# Editing a nanobody against LptE

Target, LPS-assembly lipoprotein LptE from an unclassified Nitrospinota bacterium: MSFFTRCLLLIAHCSLLFTACGYNLVGRGASLQPHIKTISIPIFQNKSGEPNIEFEITNRIRDGFIEDGRLKMMGDGDSDLILNGEIIRYSLKPVAFDSRDNATEYWVEIGVMIKLEDRAKDNVILQQELYTKWDYKVSQSVTETDIQRLEAIRQAGKKLAQEIVNIVIEGF

Starting nanobody: QVQLQESGGGLVQPGGSLRLSCAASGTILASRDMGWYRQAPGKERELVASIDSNGFKDYAESVEGRFTISRDNVKNTLYLQMNSLKPEDTAMYYCRDVNGDSWGQGTQVTVSS

Here is the predicted structure of the unmutated complex.
Amino acid sequence: MSFFTRCLLLIAHCSLLFTACGYNLVGRGASLQPHIKTISIPIFQNKSGEPNIEFEITNRIRDGFIEDGRLKMMGDGDSDLILNGEIIRYSLKPVAFDSRDNATEYWVEIGVMIKLEDRAKDNVILQQELYTKWDYKVSQSVTETDIQRLEAIRQAGKKLAQEIVNIVIEGF
Amino acid sequence: QVQLQESGGGLVQPGGSLRLSCAASGTILASRDMGWYRQAPGKERELVASIDSNGFKDYAESVEGRFTISRDNVKNTLYLQMNSLKPEDTAMYYCRDVNGDSWGQGTQVTVSS
């Protein structure tokens, strides 16, 4: 009786004061001050060893900020924020095998290093590594399997984009 | 020739723990992407956990938080610590170079109520 009643009362008080969970303890006061309205995202440097994925990954991240809409996407050079990135990992990993020892499913794993800079203050707001994975199934042809792999890269990029937008915009 | 010998399987009650070992010869595990796979009756072999040459670890969603992959480079041995075992974890367990083409004999894990 007392435990659930206490939790309900605490939740109610925390709802009012936690709107103080918007306490401004987390990032809100630093990254989205009133002068910050624009962001540029140069094409990520590809250090992964897998050629030609940097445009896909970068474009998915750019799309994430465009969909969010709180920061205006700018071309290079003259924005309030710059998000630089490196693709530091690309890996295909067979994750299921049939009875003939043929791989039937893979993970595409993608890692990036991101660095967000506030150009007005000339300081680094954050720098961190982010990793994601997306699975795809082997199809009956090599060509169709490669299409599935490329789609998995696109989906992994969308997942990275959601995480990056969340980190930058909402100050998590 | 690469040889992988799994051991440490057994019969355990739900909630129990087991530690699997994979002793390797003919290769250096530290330089390879290694994985534990499992196969339940009537199912495909599926990846449970992997560790690459840099120590980057991945887990299947069904075991994340309960299983831990690790490697002892001195003993050239791969481990799978399995905690909070469930009947669904019942399977033959295999270690393997993720990019290789050979399987060991496997070790049976049975989790029964």

The site lies mostly on the target's strands. Target residues P94, V95 and F97 meet the nanobody's framework, while a patch formed by target R89, K93, W107, E109, Y131 and K133 faces CDR2. Numbering is sequential along each chain rather than following an antibody scheme.

All structures and binding effects here are computed, not measured. Each variant is compared with the parent sequence, the best design up to that point. Edits are always in the binder.

## CDR2 and CDR3 along the target's strands

What happens with S50→G, Y59→R and R96→V together? The variant is predicted to bind far worse, and no reliable pose emerges. In the parent sequence, S50 hydrogen-bonds to target K93, the Y59 backbone bonds to target K133, and R96 rests on target F97 while pairing with target D101. Glycine and valine cannot keep those polar side-chain contacts, but no single edit can be blamed.

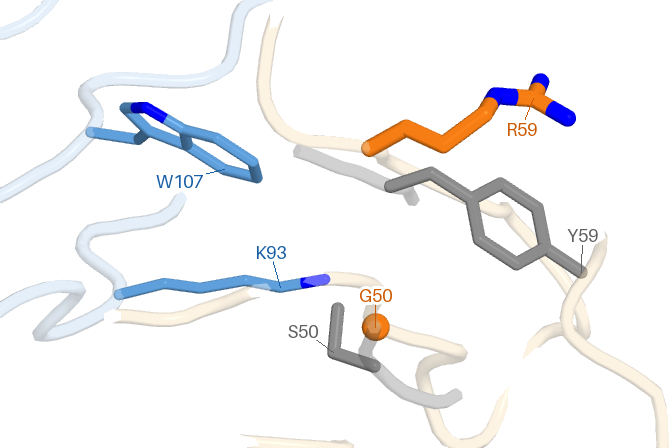
Y59→R and S50→G with target K93 and W107, showing old side chains in gray, new ones in orange and target residues in blue. Each close-up shows one of several predicted models, with close polar atoms joined by dashes; the description keeps to bonds found in a majority of the models.

How do Y59→L and V98→I fare? They are predicted to strengthen binding, and both enter the parent sequence. L59 keeps the backbone bond to target K133. I98 lies against target P94 but gives up valine's contact with target K93, against which binder L47 and S50 now settle. A snugger fit around the lysine may explain the gain.

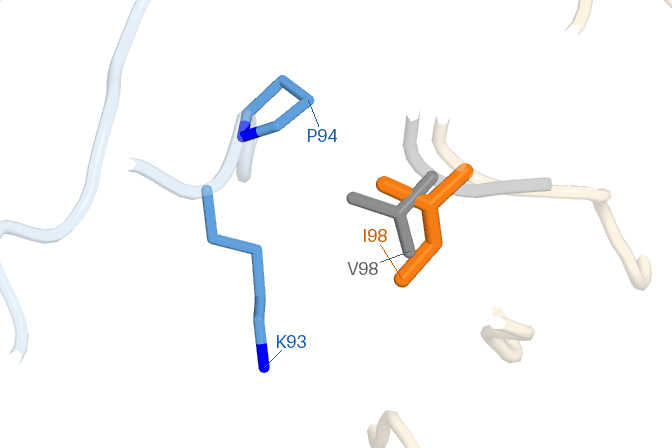
V98→I with target K93 and P94.

What about S50→T, D52→K and D58→S? This combination is computed to be highly unfavorable and yields no dependable pose. Binder D52 had formed a salt bridge with target R89, and D58 with target K93. Removing both acids and adding a lysine plausibly spoils the charge match, though threonine's extra bulk could also matter.

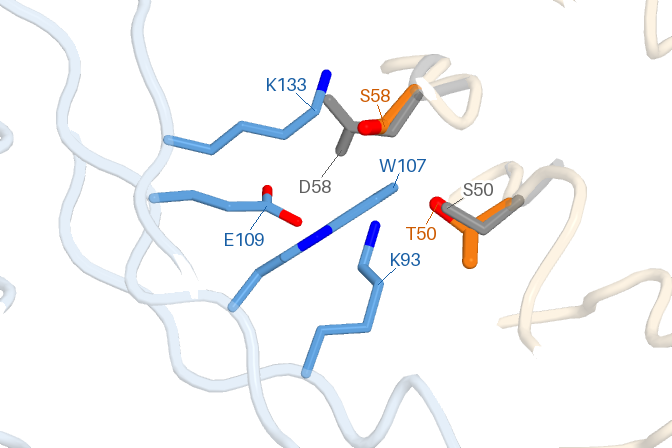
D58→S and S50→T laid onto the parent sequence's pose, with target K93, W107, E109 and K133.

How does the interface respond to F56→D, D58→H and L59→D? Predicted binding weakens sharply, again without a trustworthy pose. The edits remove the ring that lay on target R89 and Y131 and the acid that paired with target K93. Either loss could contribute, as could the new charges.

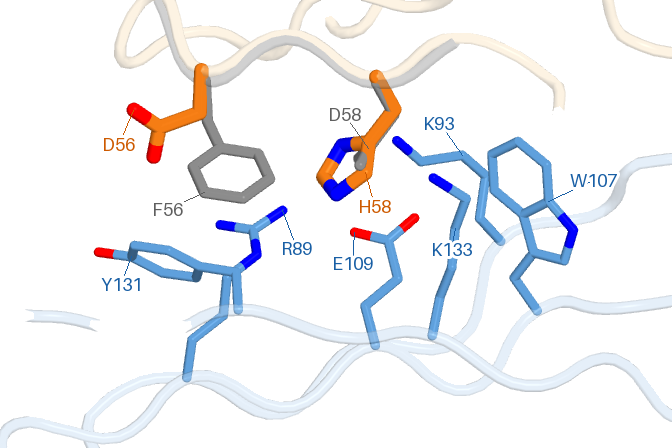
D58→H and F56→D laid onto the parent sequence's pose, with target R89, K93, W107, E109, Y131 and K133.

What does reversing a CDR3 charge with D101→K do? It is predicted to strengthen binding and is carried forward. The binder's aspartate had no lasting contact, and the lysine only grazes the target's own D101. Since this edit stands alone, the gain is its own, perhaps from a better charge match with that acidic loop.

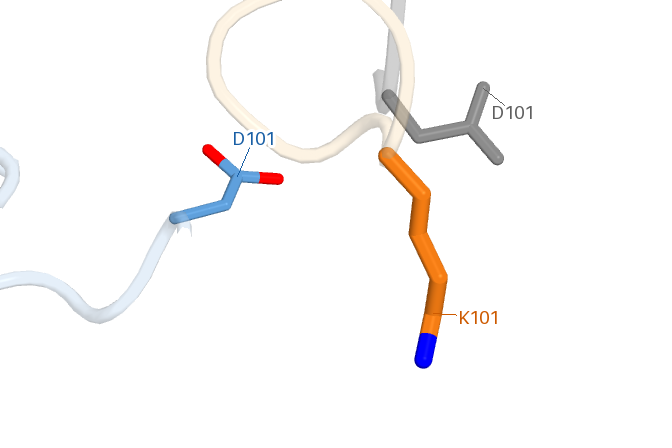
Binder D101→K with target D101.

## Around target K93 and Y131

Where do F56→W, L59→V and K101→S lead? The variant is predicted to bind worse. W56 keeps the contact with target Y131 but loses target R89, and binder D58 loses its salt bridge to target K93. V59 makes a backbone bond to target K133 and binder I98 gains contact with target K93, apparently without compensating. S101, like the lysine, only brushes target D101.

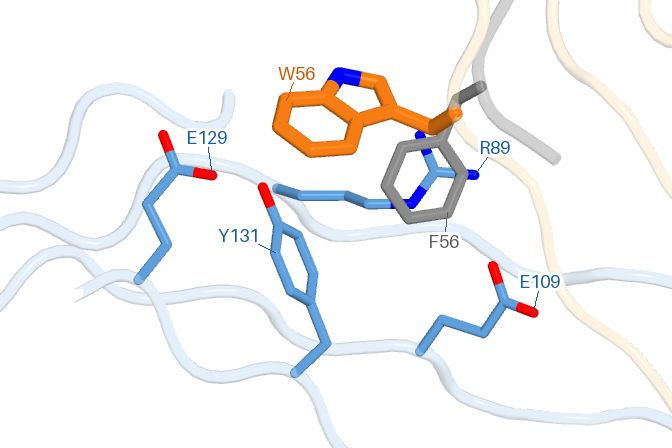
F56→W with target R89, E109, E129 and Y131.

What follows from S50→D with L59→I? The pair is computed to be unfavorable. D50 replaces serine's hydrogen bond to target K93 with a salt bridge, and I59 bonds through its backbone to target K133. However, binder Y37, L47 and I98 lose their packing on target V95, K93 and P94, respectively. The new charge pair seems to come at the expense of the surrounding fit.

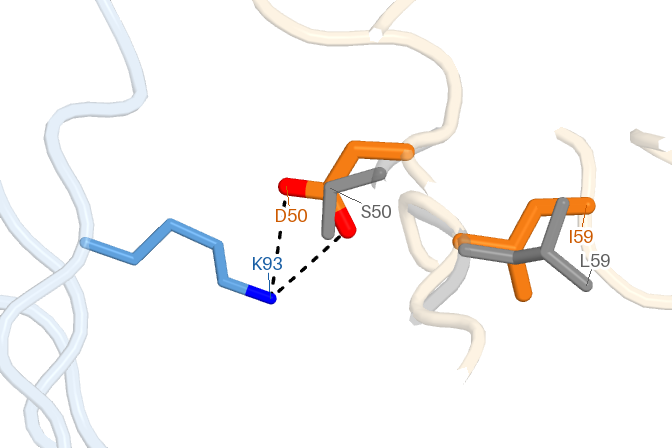
S50→D and L59→I with target K93.

How do two larger side chains, F56→W and D58→Y, compare? They are predicted to weaken binding greatly. This time W56 retains both target R89 and Y131. Y58 lies against target W107 and E109 but cannot form aspartate's salt bridges to target K93 and K133. Their loss is the likelier cause, although the edits are not separated.

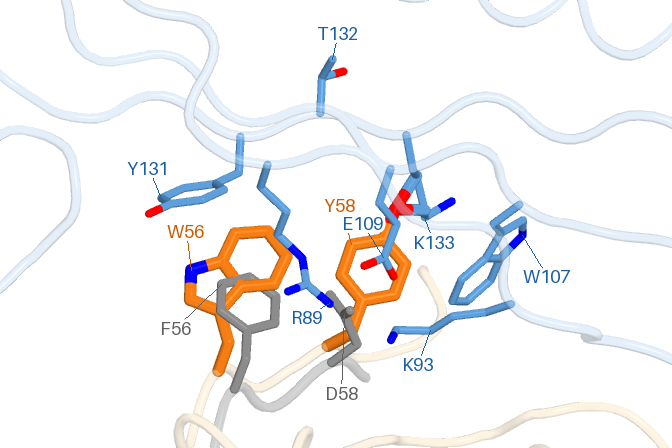
D58→Y and F56→W with target R89, K93, W107, E109, Y131, T132 and K133.

## CDR1 and the edges of the interface

What is the effect of L29→I and K57→I? The variant is predicted to bind better and becomes the parent sequence. Neither position touches the target consistently before or after, so the contacts do not explain the gain.

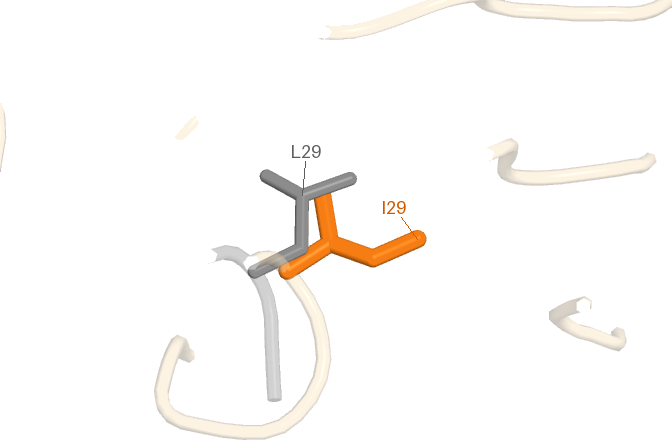
L29→I, with no target residue close enough to draw.

And I28→T, R32→S and R96→L? Together they are computed to be favorable, and all are kept. The CDR1 positions stay clear of the target. L96 still rests on target F97 but gives up the salt bridge to target D101, against which binder W103 now packs. That bridge is evidently dispensable here, though the credit belongs to the edits as a group.

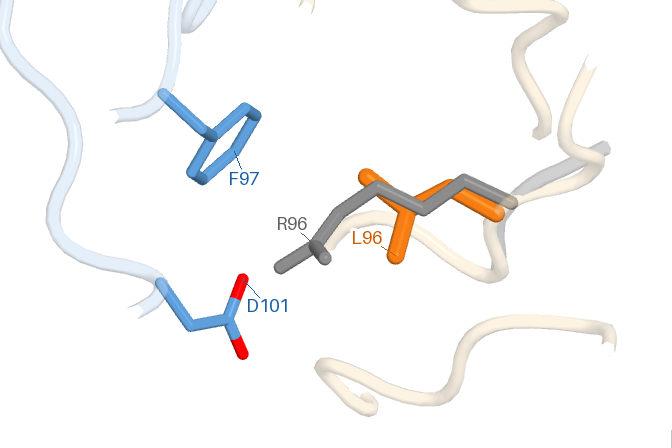
R96→L with target F97 and D101.

## The charged patch and target F97

How do the conservative edits I29→V and D58→E play out? They are predicted to weaken binding. Position 29 remains away from the target. E58 keeps the salt bridge to target K133 and the contact with target W107, but loses target K93 and presses against the like-charged target E109. Aspartate's shorter reach seems better suited to bridging both lysines.

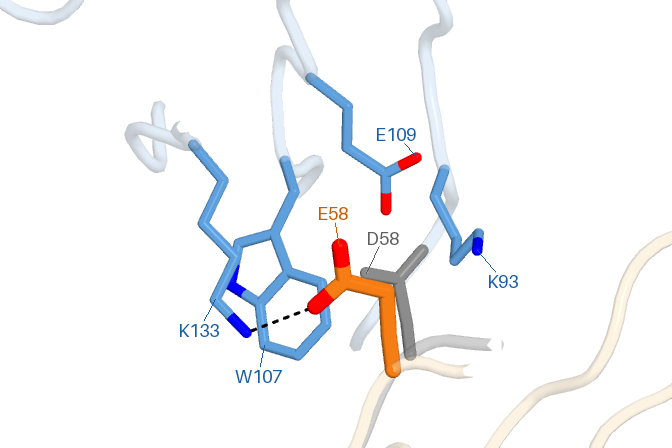
D58→E with target K93, W107, E109 and K133.

What does F56→E do on its own? It is predicted to bind much worse. Glutamate forms a salt bridge with target R89, but the ring's packing on target R89 and Y131 disappears, and binder L47 loses contact with target K93. An exposed charge pair is apparently a poor substitute for that broad nonpolar contact.

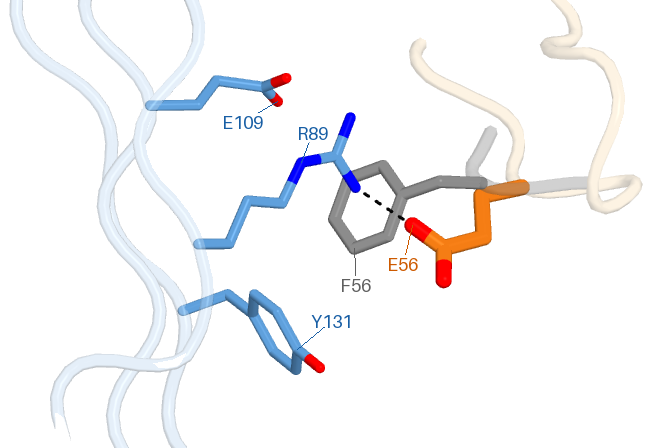
F56→E with target R89, E109 and Y131.

And S50→E alone? The computed effect is strongly unfavorable. As with aspartate, a salt bridge to target K93 replaces the hydrogen bond while binder L47 loses its packing on that lysine. An acid here may crowd the site, where binder D58 already supplies a negative charge.

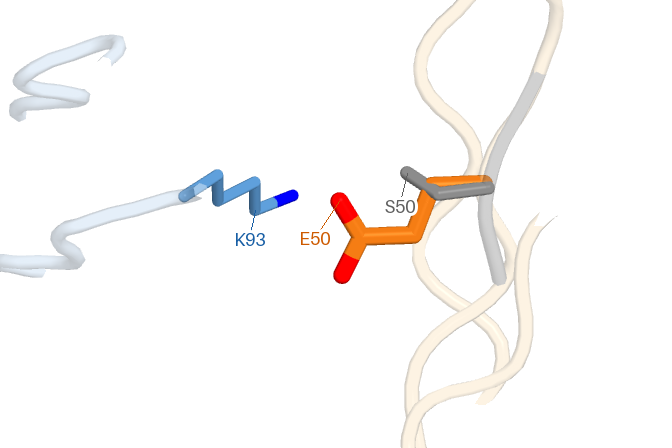
S50→E with target K93.

What comes of F56→G, I57→K and L59→Y? Predicted binding weakens. Glycine abandons target R89 and Y131, position 57 still makes no lasting contact, and Y59 skims target W107 and K133 as leucine did. The missing ring is the clearest change. The setback is milder than with F56→E, suggesting that the acid carried a cost of its own.

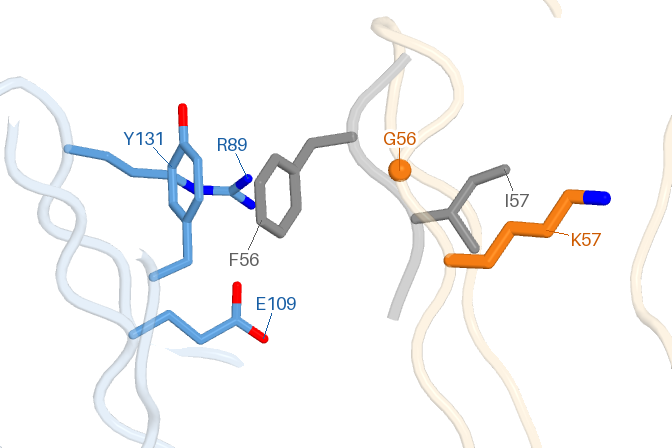
F56→G and I57→K with target R89, E109 and Y131.

How do D58→S and L96→E turn out? The variant is predicted to bind far worse. S58 stays on target W107 and hydrogen-bonds to target E109, but both lysine salt bridges vanish. E96 leaves target F97. Binder R45 gains a salt bridge to target D101, while binder W103 loses its hydrogen bond there. Both edits remove contacts, so their shares are uncertain.

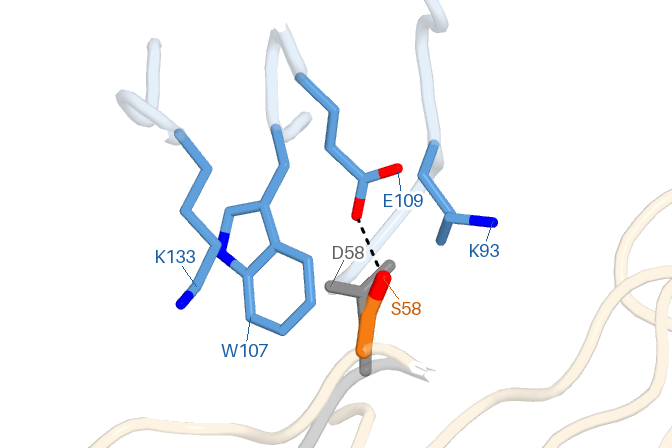
D58→S with target K93, W107, E109 and K133.

## The whole interface

The best design carries I28→T, L29→I, R32→S, K57→I, Y59→L, R96→L, V98→I and D101→K. It is predicted to bind far better than the start, with a confidently modelled interface.

Final nanobody: QVQLQESGGGLVQPGGSLRLSCAASGTTIASSDMGWYRQAPGKERELVASIDSNGFIDLAESVEGRFTISRDNVKNTLYLQMNSLKPEDTAMYYCLDINGKSWGQGTQVTVSS

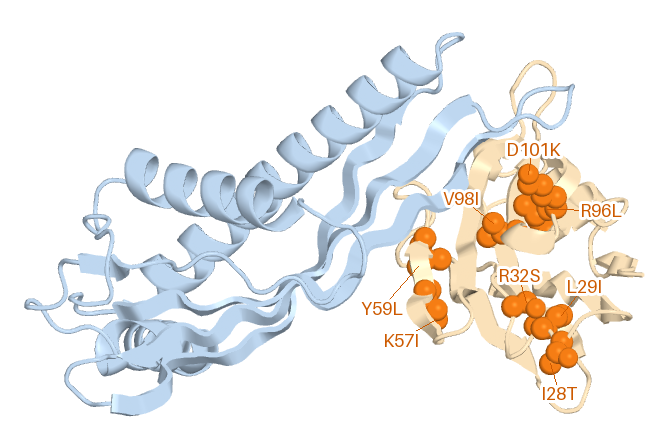
The final complex, with the target in pale blue, the binder in pale orange and side chains that differ from the start as orange spheres.

The predictions favor a framework that lies along target P94 to F97, with backbone bonds from binder R45 and L47 and packing from Y37, E44 and W103, though none of these positions was varied. Beside them, binder L96 and I98 offer nonpolar side chains to target F97 and P94, and lysine is preferred to aspartate at binder position 101.

In CDR2, the favored set is a small hydroxyl at 50 for target K93, an aspartate at 52 for target R89, a phenylalanine at 56 across target R89 and Y131, and an aspartate at 58 between target K93 and K133. Every variant replacing D58 is predicted to bind worse, though each also carries other edits. The predictions argue against acids at 50 and 56, where a new salt bridge comes with lost packing.